# Mutating a nanobody against an Arthrobacter nucleotidyltransferase

The target, a DUF6036 family nucleotidyltransferase from Arthrobacter (possibly a single domain of it): MAEEFHLDDAMGLLAELGRRLAAEGIHADVHLVGGVAVMLSGSRRRTTRDVDASYAPKEAVEQVAAAMAKDLDLPEDWLNDRARAFIPDGVRWVAVDVGWENAGLKLGRADDESLLAMKMAAERDSDIPDIAFLSSKLEVDDAAEIVAVAYRIYGEDSIPLSGDPDDYLIVAEEALAKARLPEARPPSA

The starting binder, a nanobody: QVQLVESGGGLVQAGDSLRLSCAASGRTLLRYAVAWFRQAPGKEREFVAAIKVLSGSTYYADSVRGRFTISKDNAKNTVNLRMNSLKSEDTAIYYCAARNKLGSGFSTDESSYDYWGQGTQVTVSS

Computed backbone of the complex, before any changes:
């Protein structure tokens, strides 16, 4: 089985990245998407396979991440920006409040609406639990409104949302059915 | 490929504190989960405490929770066990063990650990 990260593992890797960047006098922005971002939003999702992000400066971040992969025996792509082309123009970033004593890394994540839009655009059965969690947290209980959030964030003519609108509605309806089950509800504040 | 050496054992009185150290060489402990096990005379080896070195997350056996503290020093590549309020029941050989599996939960099963130190004796007199 491929190695999977719990949230604490992913955050530990990001802290070490920041420490190494700081040691080289480098300041980076890392904006999380995907599974780590959903876990930070409060999902009961337990693991993820990688840390999916948009980051700058790209070359410096990737050089340090590659050194970490060798030193810690991690997959070469434990940190990657493969989703960058699918990040919507309308994405909103929120700060991730970390207690680290380093200056090498500023951490953010896609907000809940942006994450919902990205999960909708992916159209994968494996994303239904994340869509259910996010729609419940956002208190969106109408399939057409879930789809409207995706079109609002991406824009009507976006390449990532170029599929059949009826297929997006089917996905949204399945996620709403799942969101009404108790295990999908976000934890109380 | 990682080698572990325990130190800090000795003879102490009940109620005293003692600090064990587990020094690693060969590889950084950052990817490892490190645990302390102990074996009292005539008993099976039992789990004491563990730390995921990268994240700092810890887990304790019920018998030591609140009295023992596991910690790390990444600069020295060591894991430490601070033992407070020692009891005669804490008398044992204490072993440091490492599990090379990032992303796994904690394991109290000694067979899950790949690398072991030689042990250090802790004796708590009444």
């Amino acid at each position: 089985m491929a190695e999977e990260f719990h949230l604490d593992d992913a955050m530990g890797l990001l802290a070490e990245l920041g420490r190494r960047l700081a040691a080289e006098g480098i300041h980076a922005d890392v904006h999380l998407v995907g599974g780590v971002a959903v876990m930070l939003s409060g999902s009961r999702r337990r693991t993820t396979r990688d840390v999916d992000a948009s980051y700058a400066p790209k070359e410096a971040v990737e050089q340090v991440a590659a050194a970490m992969a060798k030193d810690l025996d991690l997959p070469e792509d434990w940190l990657n920006d493969r989703a960058r082309a699918f990040i919507p123009d309308g994405v909103r970033w929120v700060a991730v409040d970390v207690g680290w004593e380093n200056a090498g890394l500023k951490l953010g994540r896609a907000d809940d609406e942006s994450l919902l839009a990205m999960k909708m655009a992916a159209e994968r059965d494996s994303d239904i639990p994340d869509i259910a969690f996010l729609s419940s947290k956002l208190e969106v209980d109408d399939a057409a409104e879930i789809v409207a959030v995706a079109y609002r964030i991406y824009g009507e003519d976006s390449i990532p949302l170029s599929g059949d609108p009826d297929d997006y509605l089917i996905v949204a309806e399945e996620a709403l059915a799942k969101a009404r089950l108790p295990e999908a509800r976000p934890p109380s504040a | 490929q990682v080698q572990l050496v325990e130190s800090g054992g000795g003879l102490v009185q009940a109620g005293d504190s003692l600090r064990l150290s587990c020094a690693a060489s060969g590889r950084t402990l950052l990817r490892y989960a490190v645990a302390w096990f102990r074996q009292a005379p005539g008993k099976e080896r039992e789990f004491v405490a563990a730390i995921k070195v990268l994240s700092g997350s810890t887990y304790y056996a019920d018998s030591v929770r609140g009295r023992f503290t596991i910690s790390k020093d990444n600069a020295k590549n060591t894991v430490n066990l601070r033992m407070n309020s020692l009891k005669s029941e804490d008398t044992a050989i204490y072993y440091c063990a490492a599990r090379n599996k990032l992303g796994s939960g904690f394991s109290t099963d000694e067979s899950s650990y790949d690398y072991w130190g030689q042990g250090t004796q802790v004796t708590v007199s009444s």

The site comprised the target's helical residues Asp8, Asp9, Gly12, Leu13, Glu16, Asp71 and Leu72, and its loop residues Glu3, Glu4, Phe5, His6, Arg46, Asp73 and Leu74. The nanobody, numbered sequentially, met this largely acidic surface with all three binding loops: Leu30 and Arg31 in CDR1; Lys52, Leu54, Ser55 and Ser57 in CDR2; and Leu102 and Gly103 in CDR3. All structures and binding effects here were computed, not measured, and may be mistaken. Each trial mutated the current lead, the best design up to that point.

Trial 1. With Leu54Ile and Ser104Thr, predicted affinity rose. Ile54 packed against target Gly12 and Leu13 just as leucine had, while Thr104 grazed target Asp9 as well as His6. Such similar contacts did not explain the gain. Both mutations were carried forward.

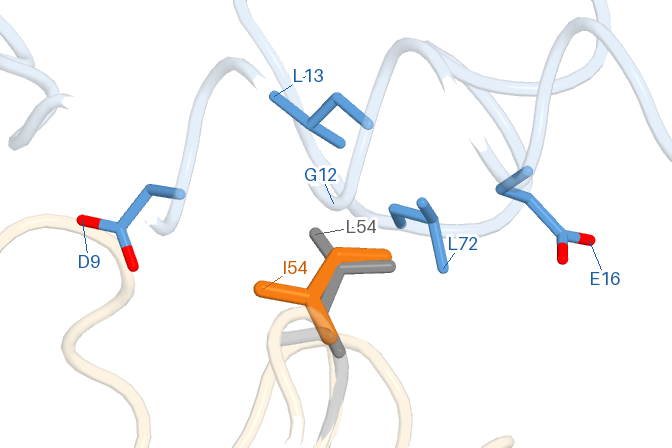
Leu54Ile near target Gly12 and Leu13, with the old side chain gray, the new one orange and target residues blue. The close-ups each come from a single predicted structure, whose polar contacts are dashed; only those that persist from model to model count as bonds in the text.

Trial 2. The CDR1 mutations Thr28Lys and Arg31Ile greatly weakened predicted binding, and no reliable complex emerged. Thr28 had only brushed the target, but Arg31 had formed a salt bridge with target Glu3 and hydrogen bonds to the backbone of Leu72 and Asp73. Isoleucine can do neither with its side chain, making it the likelier cause.

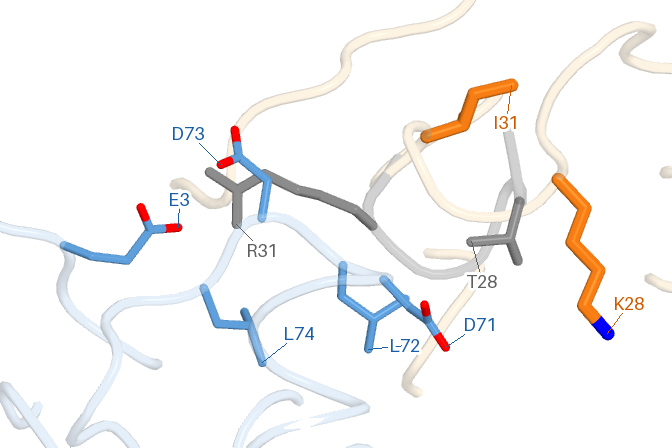
Arg31Ile and Thr28Lys, overlaid on the earlier pose, near target Glu3, Leu72 and Asp73.

Trial 3. Arg31Pro and Gly103Ser likely made a far looser binder than the current lead, with no dependable placement on the target. Proline removed the arginine's charge and hydrogen-bond donors. Serine added a side chain where the Gly103 backbone had bonded to target His6 and Asp9. Either could have been responsible.

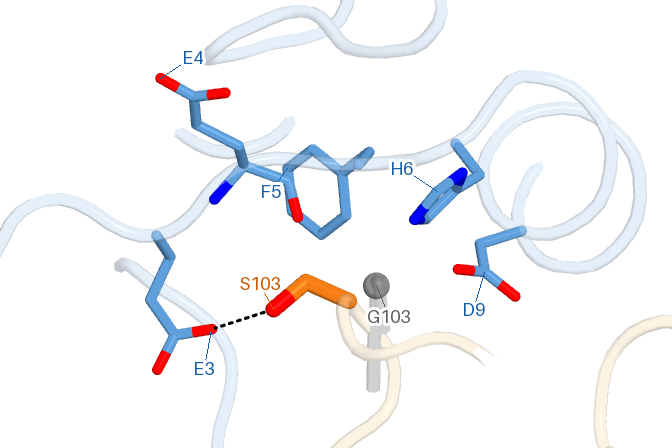
Gly103Ser near target Phe5, His6 and Asp9.

Trial 4. The model suggested that Leu30Tyr and Ile54Val lowered affinity. Tyr30 kept target Leu72 but exchanged Glu16 for Leu13 and Leu74, while Val54 added Asp9 to its packing partners. Binder Arg31 lost both its packing and its hydrogen bond with target Leu72, perhaps displaced by the larger ring next door.

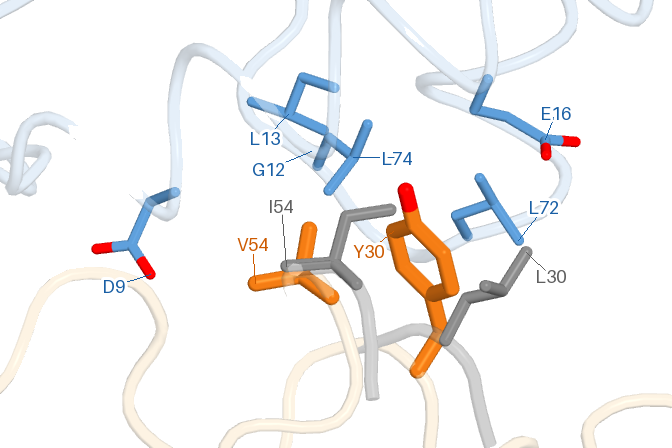
Ile54Val and Leu30Tyr near target Gly12, Leu13, Leu72 and Leu74.

Trial 5. With Leu102Lys and Gly105Thr, predicted affinity fell sharply and the binding mode became uncertain. In the current lead, Leu102 lay against target Leu74, and Gly105 just reached His6. Lysine might seem suited to an acidic target, but here it probably brought a charge into a hydrophobic patch.

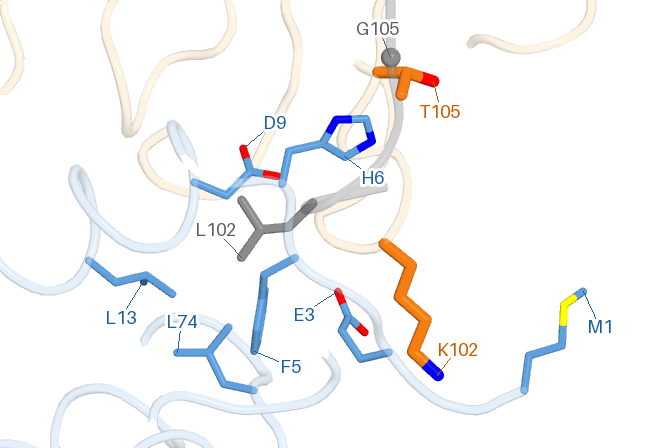
Leu102Lys and Gly105Thr, overlaid on the earlier pose, near target Phe5, His6 and Leu74.

Trial 6. In CDR2, Ile54Val and Ser55Phe weakened computed binding severely, leaving no trustworthy pose. Valine had still allowed a complex in trial 4, so suspicion fell on Phe55. It replaced a small hydroxyl side chain, hydrogen-bonded to target Asp8, with a ring that may not have fitted.

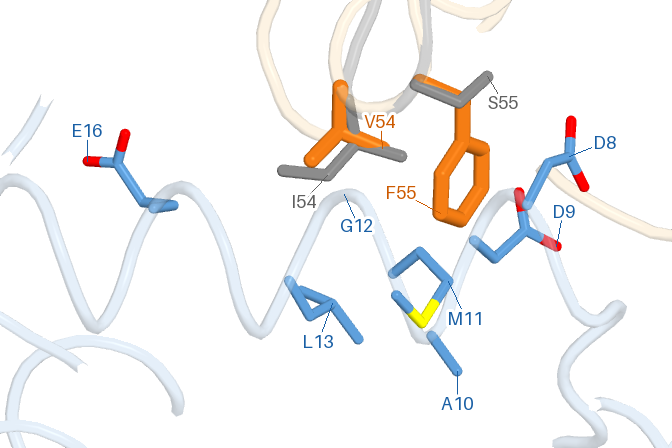
Ile54Val and Ser55Phe, overlaid on the earlier pose, near target Asp8, Gly12 and Leu13.

Trial 7. Thr28Tyr and Gly103Leu likely loosened binding greatly, and the nanobody could not be placed with confidence. Thr28 had been peripheral, skimming target Asp71 and Leu72. Leucine at 103 may have hindered the close approach that let the backbone bond to target His6 and Asp9.

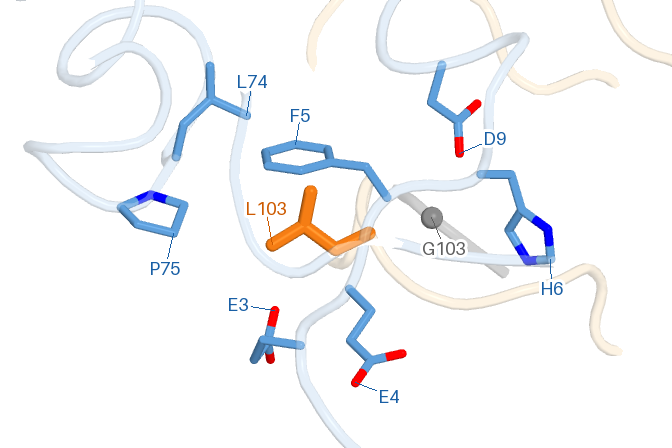
Gly103Leu near target Glu3, His6 and Asp9.

Trial 8. The model put affinity far lower after Ile54Asn and Asn100Lys, and found no convincing complex. Asparagine offered a polar amide to the nonpolar surface of target Gly12 and Leu13, a plausible mismatch. Asn100 had made no lasting target contact, though changing it could have altered the shape of CDR3.

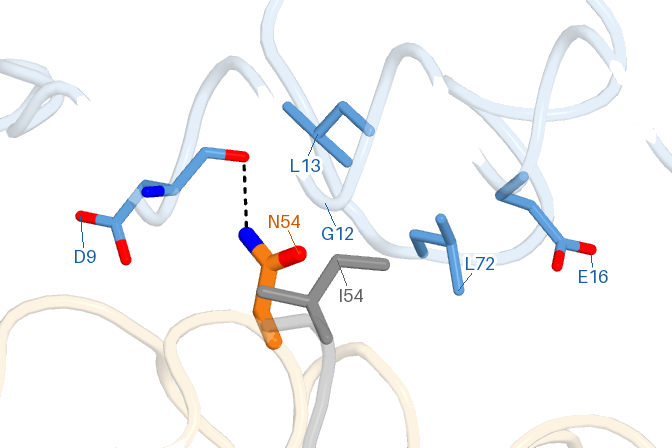
Ile54Asn near target Gly12 and Leu13.

Trial 9. With Lys101Ala and Gly105Asp, predicted affinity rose substantially. Lys101 had lacked a steady partner, and Ala101 only grazed target Asp9. Asp105, however, formed a salt bridge with target Arg46, where glycine had merely brushed His6. New backbone hydrogen bonds joined binder Gly103 to target Glu4 and binder Thr104 to target His6. The salt bridge may have anchored the loop, although neither mutation was tested alone. Both entered the current lead.

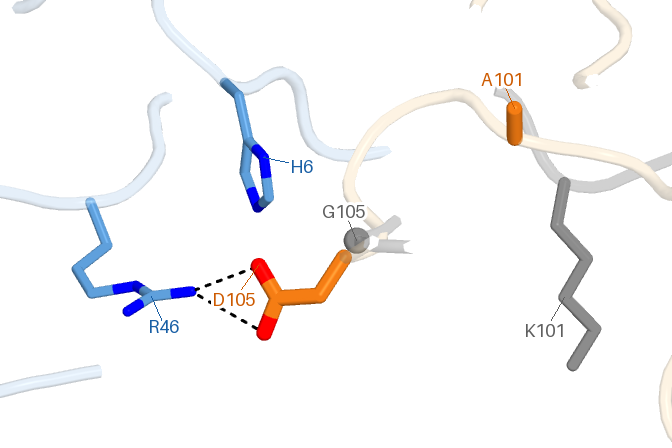
Gly105Asp and Lys101Ala, with target His6 and Arg46.

Trial 10. The CDR3 mutations Gly103Trp and Thr104Tyr weakened predicted binding. Trp103 packed against target Glu3, Glu4 and Pro75 but gave up glycine's backbone bonds, and Tyr104 lost hold of target His6. Binder Lys52 and Ser55 also lost their bonds to target Asp8. The new packing, and a hydrogen bond from binder Asp105 to target His6, apparently did not compensate.

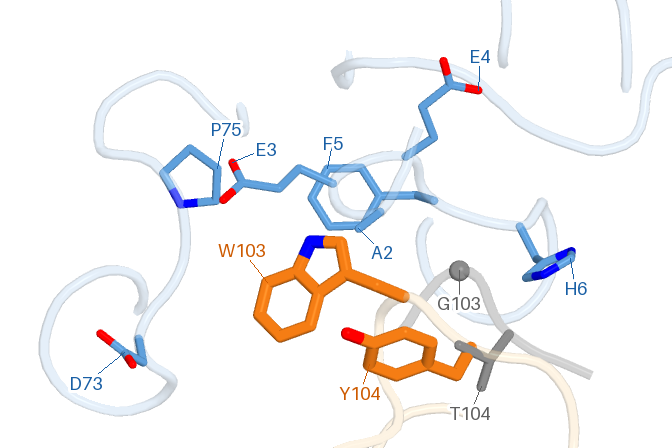
Gly103Trp and Thr104Tyr near target Glu3, Glu4, His6 and Pro75.

Trial 11. Lys52Leu and Leu102Phe likely made a much looser binder. Phe102 kept leucine's contacts with target Phe5 and Asp9 and added Leu74. Leu52, however, made no stable contact where lysine had bridged target Asp8 and Asp9, and binder Ser55 lost its bond to Asp8. The missing charge was the likelier cause, and a new salt bridge from binder Arg27 to target Asp73 did not offset it.

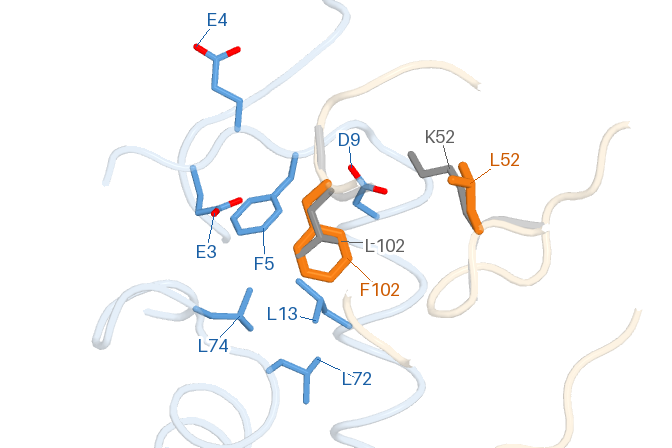
Leu102Phe and Lys52Leu, with target Phe5, Asp9 and Leu74.

Trial 12. The model suggested that Arg31Ala and Ser57Pro left affinity lower than before. Ala31 only packed against target Leu72, forfeiting arginine's backbone bonds and its salt bridges to Glu3 and Asp73. Pro57 touched target Asp8 without serine's hydrogen bond. CDR3 also lost contacts with target Glu4, Phe5 and His6, hinting that the loops supported one another.

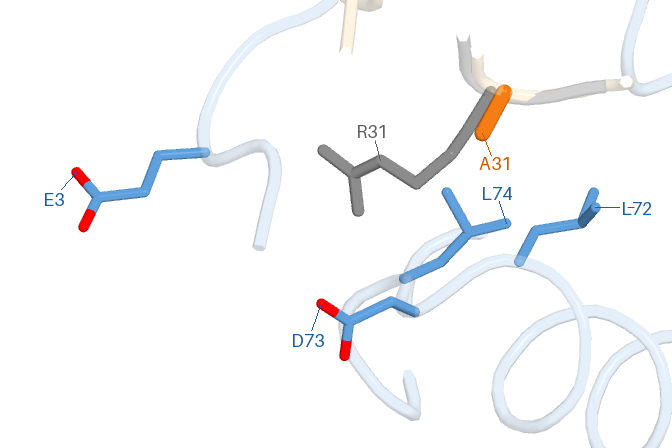
Arg31Ala near target Glu3, Leu72 and Asp73.

Trial 13. With Arg31His and Lys52Glu, computed affinity dropped steeply and no credible pose remained. Histidine is shorter than arginine and mostly neutral, so it probably could not replace the salt bridges to target Glu3 and Asp73. Glu52 would have faced like charges on target Asp8 and Asp9.

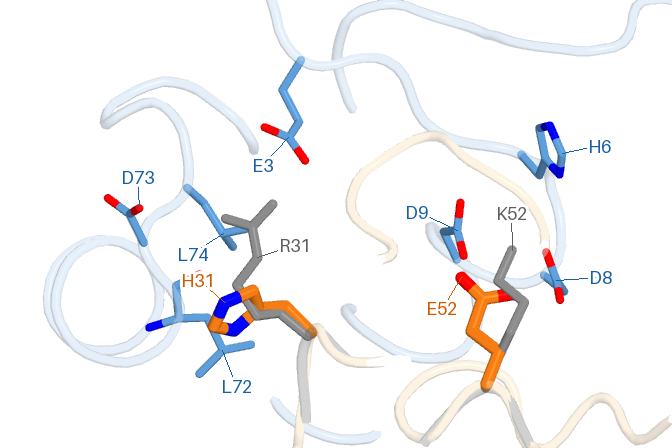
Arg31His and Lys52Glu, overlaid on the earlier pose, near target Glu3, Asp8, Asp9 and Asp73.

Trial 14. Ser57Lys in CDR2 and Gly103Glu in CDR3 greatly weakened predicted binding. Lys57 only skimmed target Asp8, with no salt bridge to replace serine's hydrogen bond. Glu103 lost glycine's backbone bonds and sat against the like charge of target Glu3. Binder Arg31, Lys52 and Ser55 also lost polar contacts, consistent with a disturbance across the interface.

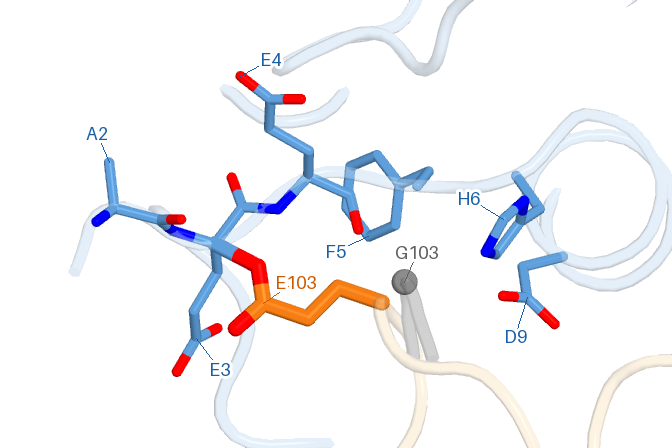
Gly103Glu near target Glu3, Glu4, His6 and Asp9.

Trial 15. Ile54Glu and Ser55Asn likely made the binder far looser, and its position was unresolved. Glutamate replaced hydrophobic packing on target Gly12 and Leu13 with a negative charge beside an acidic helix. The larger Asn55 may also have fitted poorly against target Asp8.

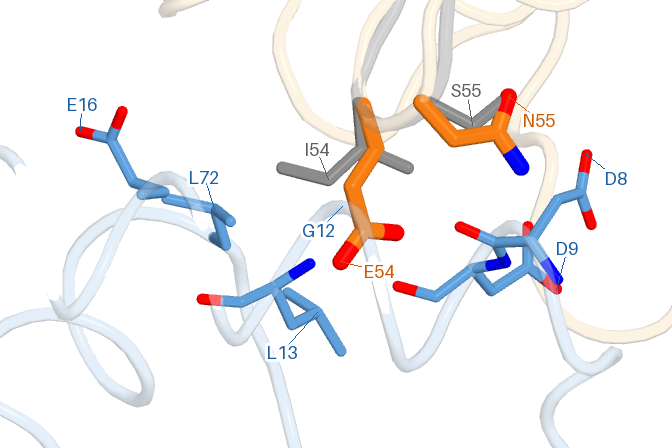
Ile54Glu and Ser55Asn, overlaid on the earlier pose, near target Asp8, Gly12 and Leu13.

Trial 16. The model left affinity about where it was after Ser55Thr and Ser57Gly. Thr55 still packed against target Asp8, but both serine hydrogen bonds disappeared. So did the salt bridge from binder Lys52 to Asp8 and the backbone bond from binder Thr104 to target His6, while binder Thr28 gained packing on target Leu72. The lost bonds therefore seemed dispensable. The current lead was retained.

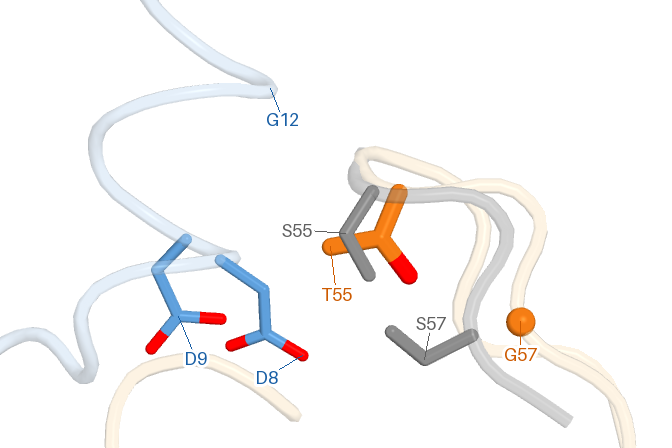
Ser55Thr and Ser57Gly near target Asp8 and Asp9.

Trial 17. With Thr104Pro and Asp105Asn, predicted affinity fell a long way. Pro104 lost the backbone bond to target His6, and Asn105, similar to aspartate in shape but neutral, lost the salt bridge to target Arg46. The His6 bond had seemed expendable in trial 16, pointing to the charge, although proline could also have distorted the loop.

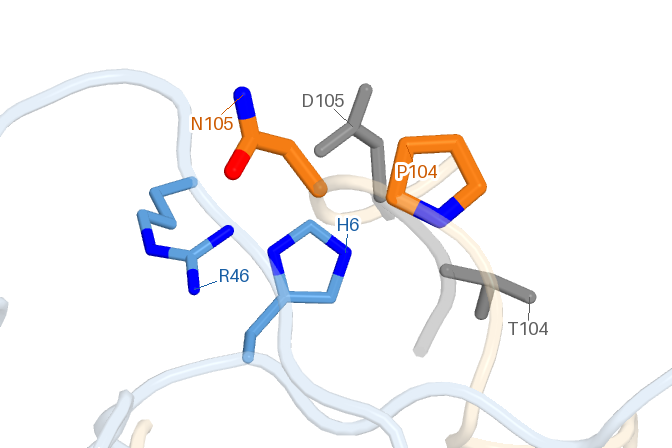
Thr104Pro and Asp105Asn near target His6 and Arg46.

Trial 18. Ser57His and Leu102Phe strengthened predicted binding. His57 packed against target Asp8 in place of a hydrogen bond. Phe102 kept target Phe5 and Asp9 and extended to Glu3, Leu72 and Leu74, plausibly filling the hydrophobic patch more completely. This also supported attributing the loss in trial 11 to Lys52Leu. Both mutations were kept.

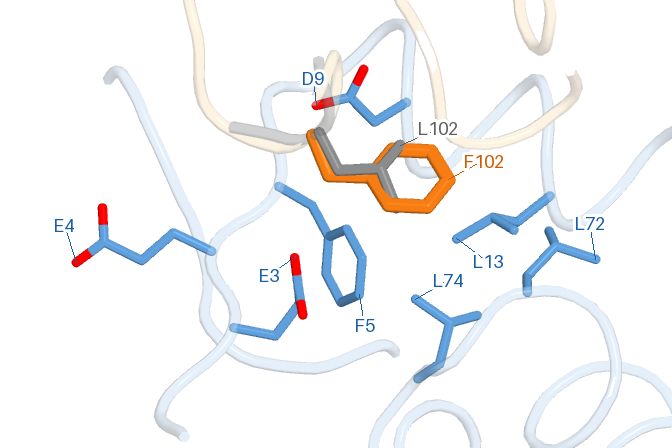
Leu102Phe among target Glu3, Phe5, Asp9, Leu72 and Leu74.

The best design carried Leu54Ile, Ser57His, Lys101Ala, Leu102Phe, Ser104Thr and Gly105Asp. Its interface was modelled with confidence, and it was predicted to bind far better than the starting nanobody.

Its sequence: QVQLVESGGGLVQAGDSLRLSCAASGRTLLRYAVAWFRQAPGKEREFVAAIKVISGHTYYADSVRGRFTISKDNAKNTVNLRMNSLKSEDTAIYYCAARNAFGTDFSTDESSYDYWGQGTQVTVSS

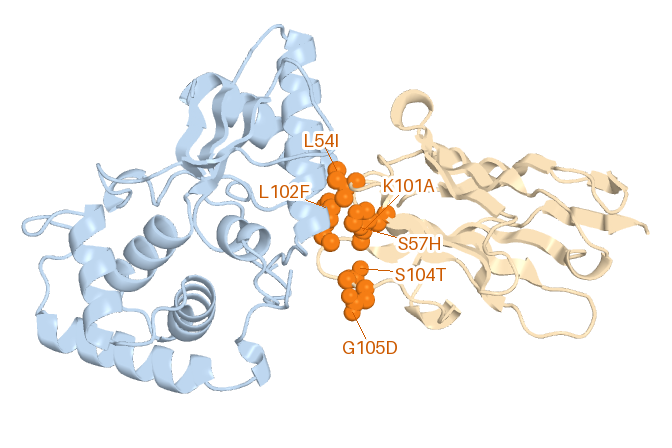
The final complex, with the target pale blue, the binder pale orange and the side chains that differ from the start shown as orange spheres.

Because mutations came in pairs, their individual roles remained inferences. The predictions favored three well-placed binder charges: Arg31 for target Glu3 and the backbone of Leu72 and Asp73, Lys52 for target Asp8 and Asp9, and Asp105 for target Arg46. They also favored hydrophobic packing, with Leu30 against target Leu72, Ile54 against target Gly12 and Leu13, and Phe102 among target Phe5, Leu72 and Leu74. Glycine was preferred at binder position 103, where the backbone bonded to the target's N-terminal segment. Position 55 appeared to need a small residue, whereas 57 was more permissive.

The predictions argued against removing any of the three charges, placing polar residues at 54 or lysine at 102, adding a ring at 30 or 55, or giving 103 a side chain, particularly an acidic one facing target Glu3.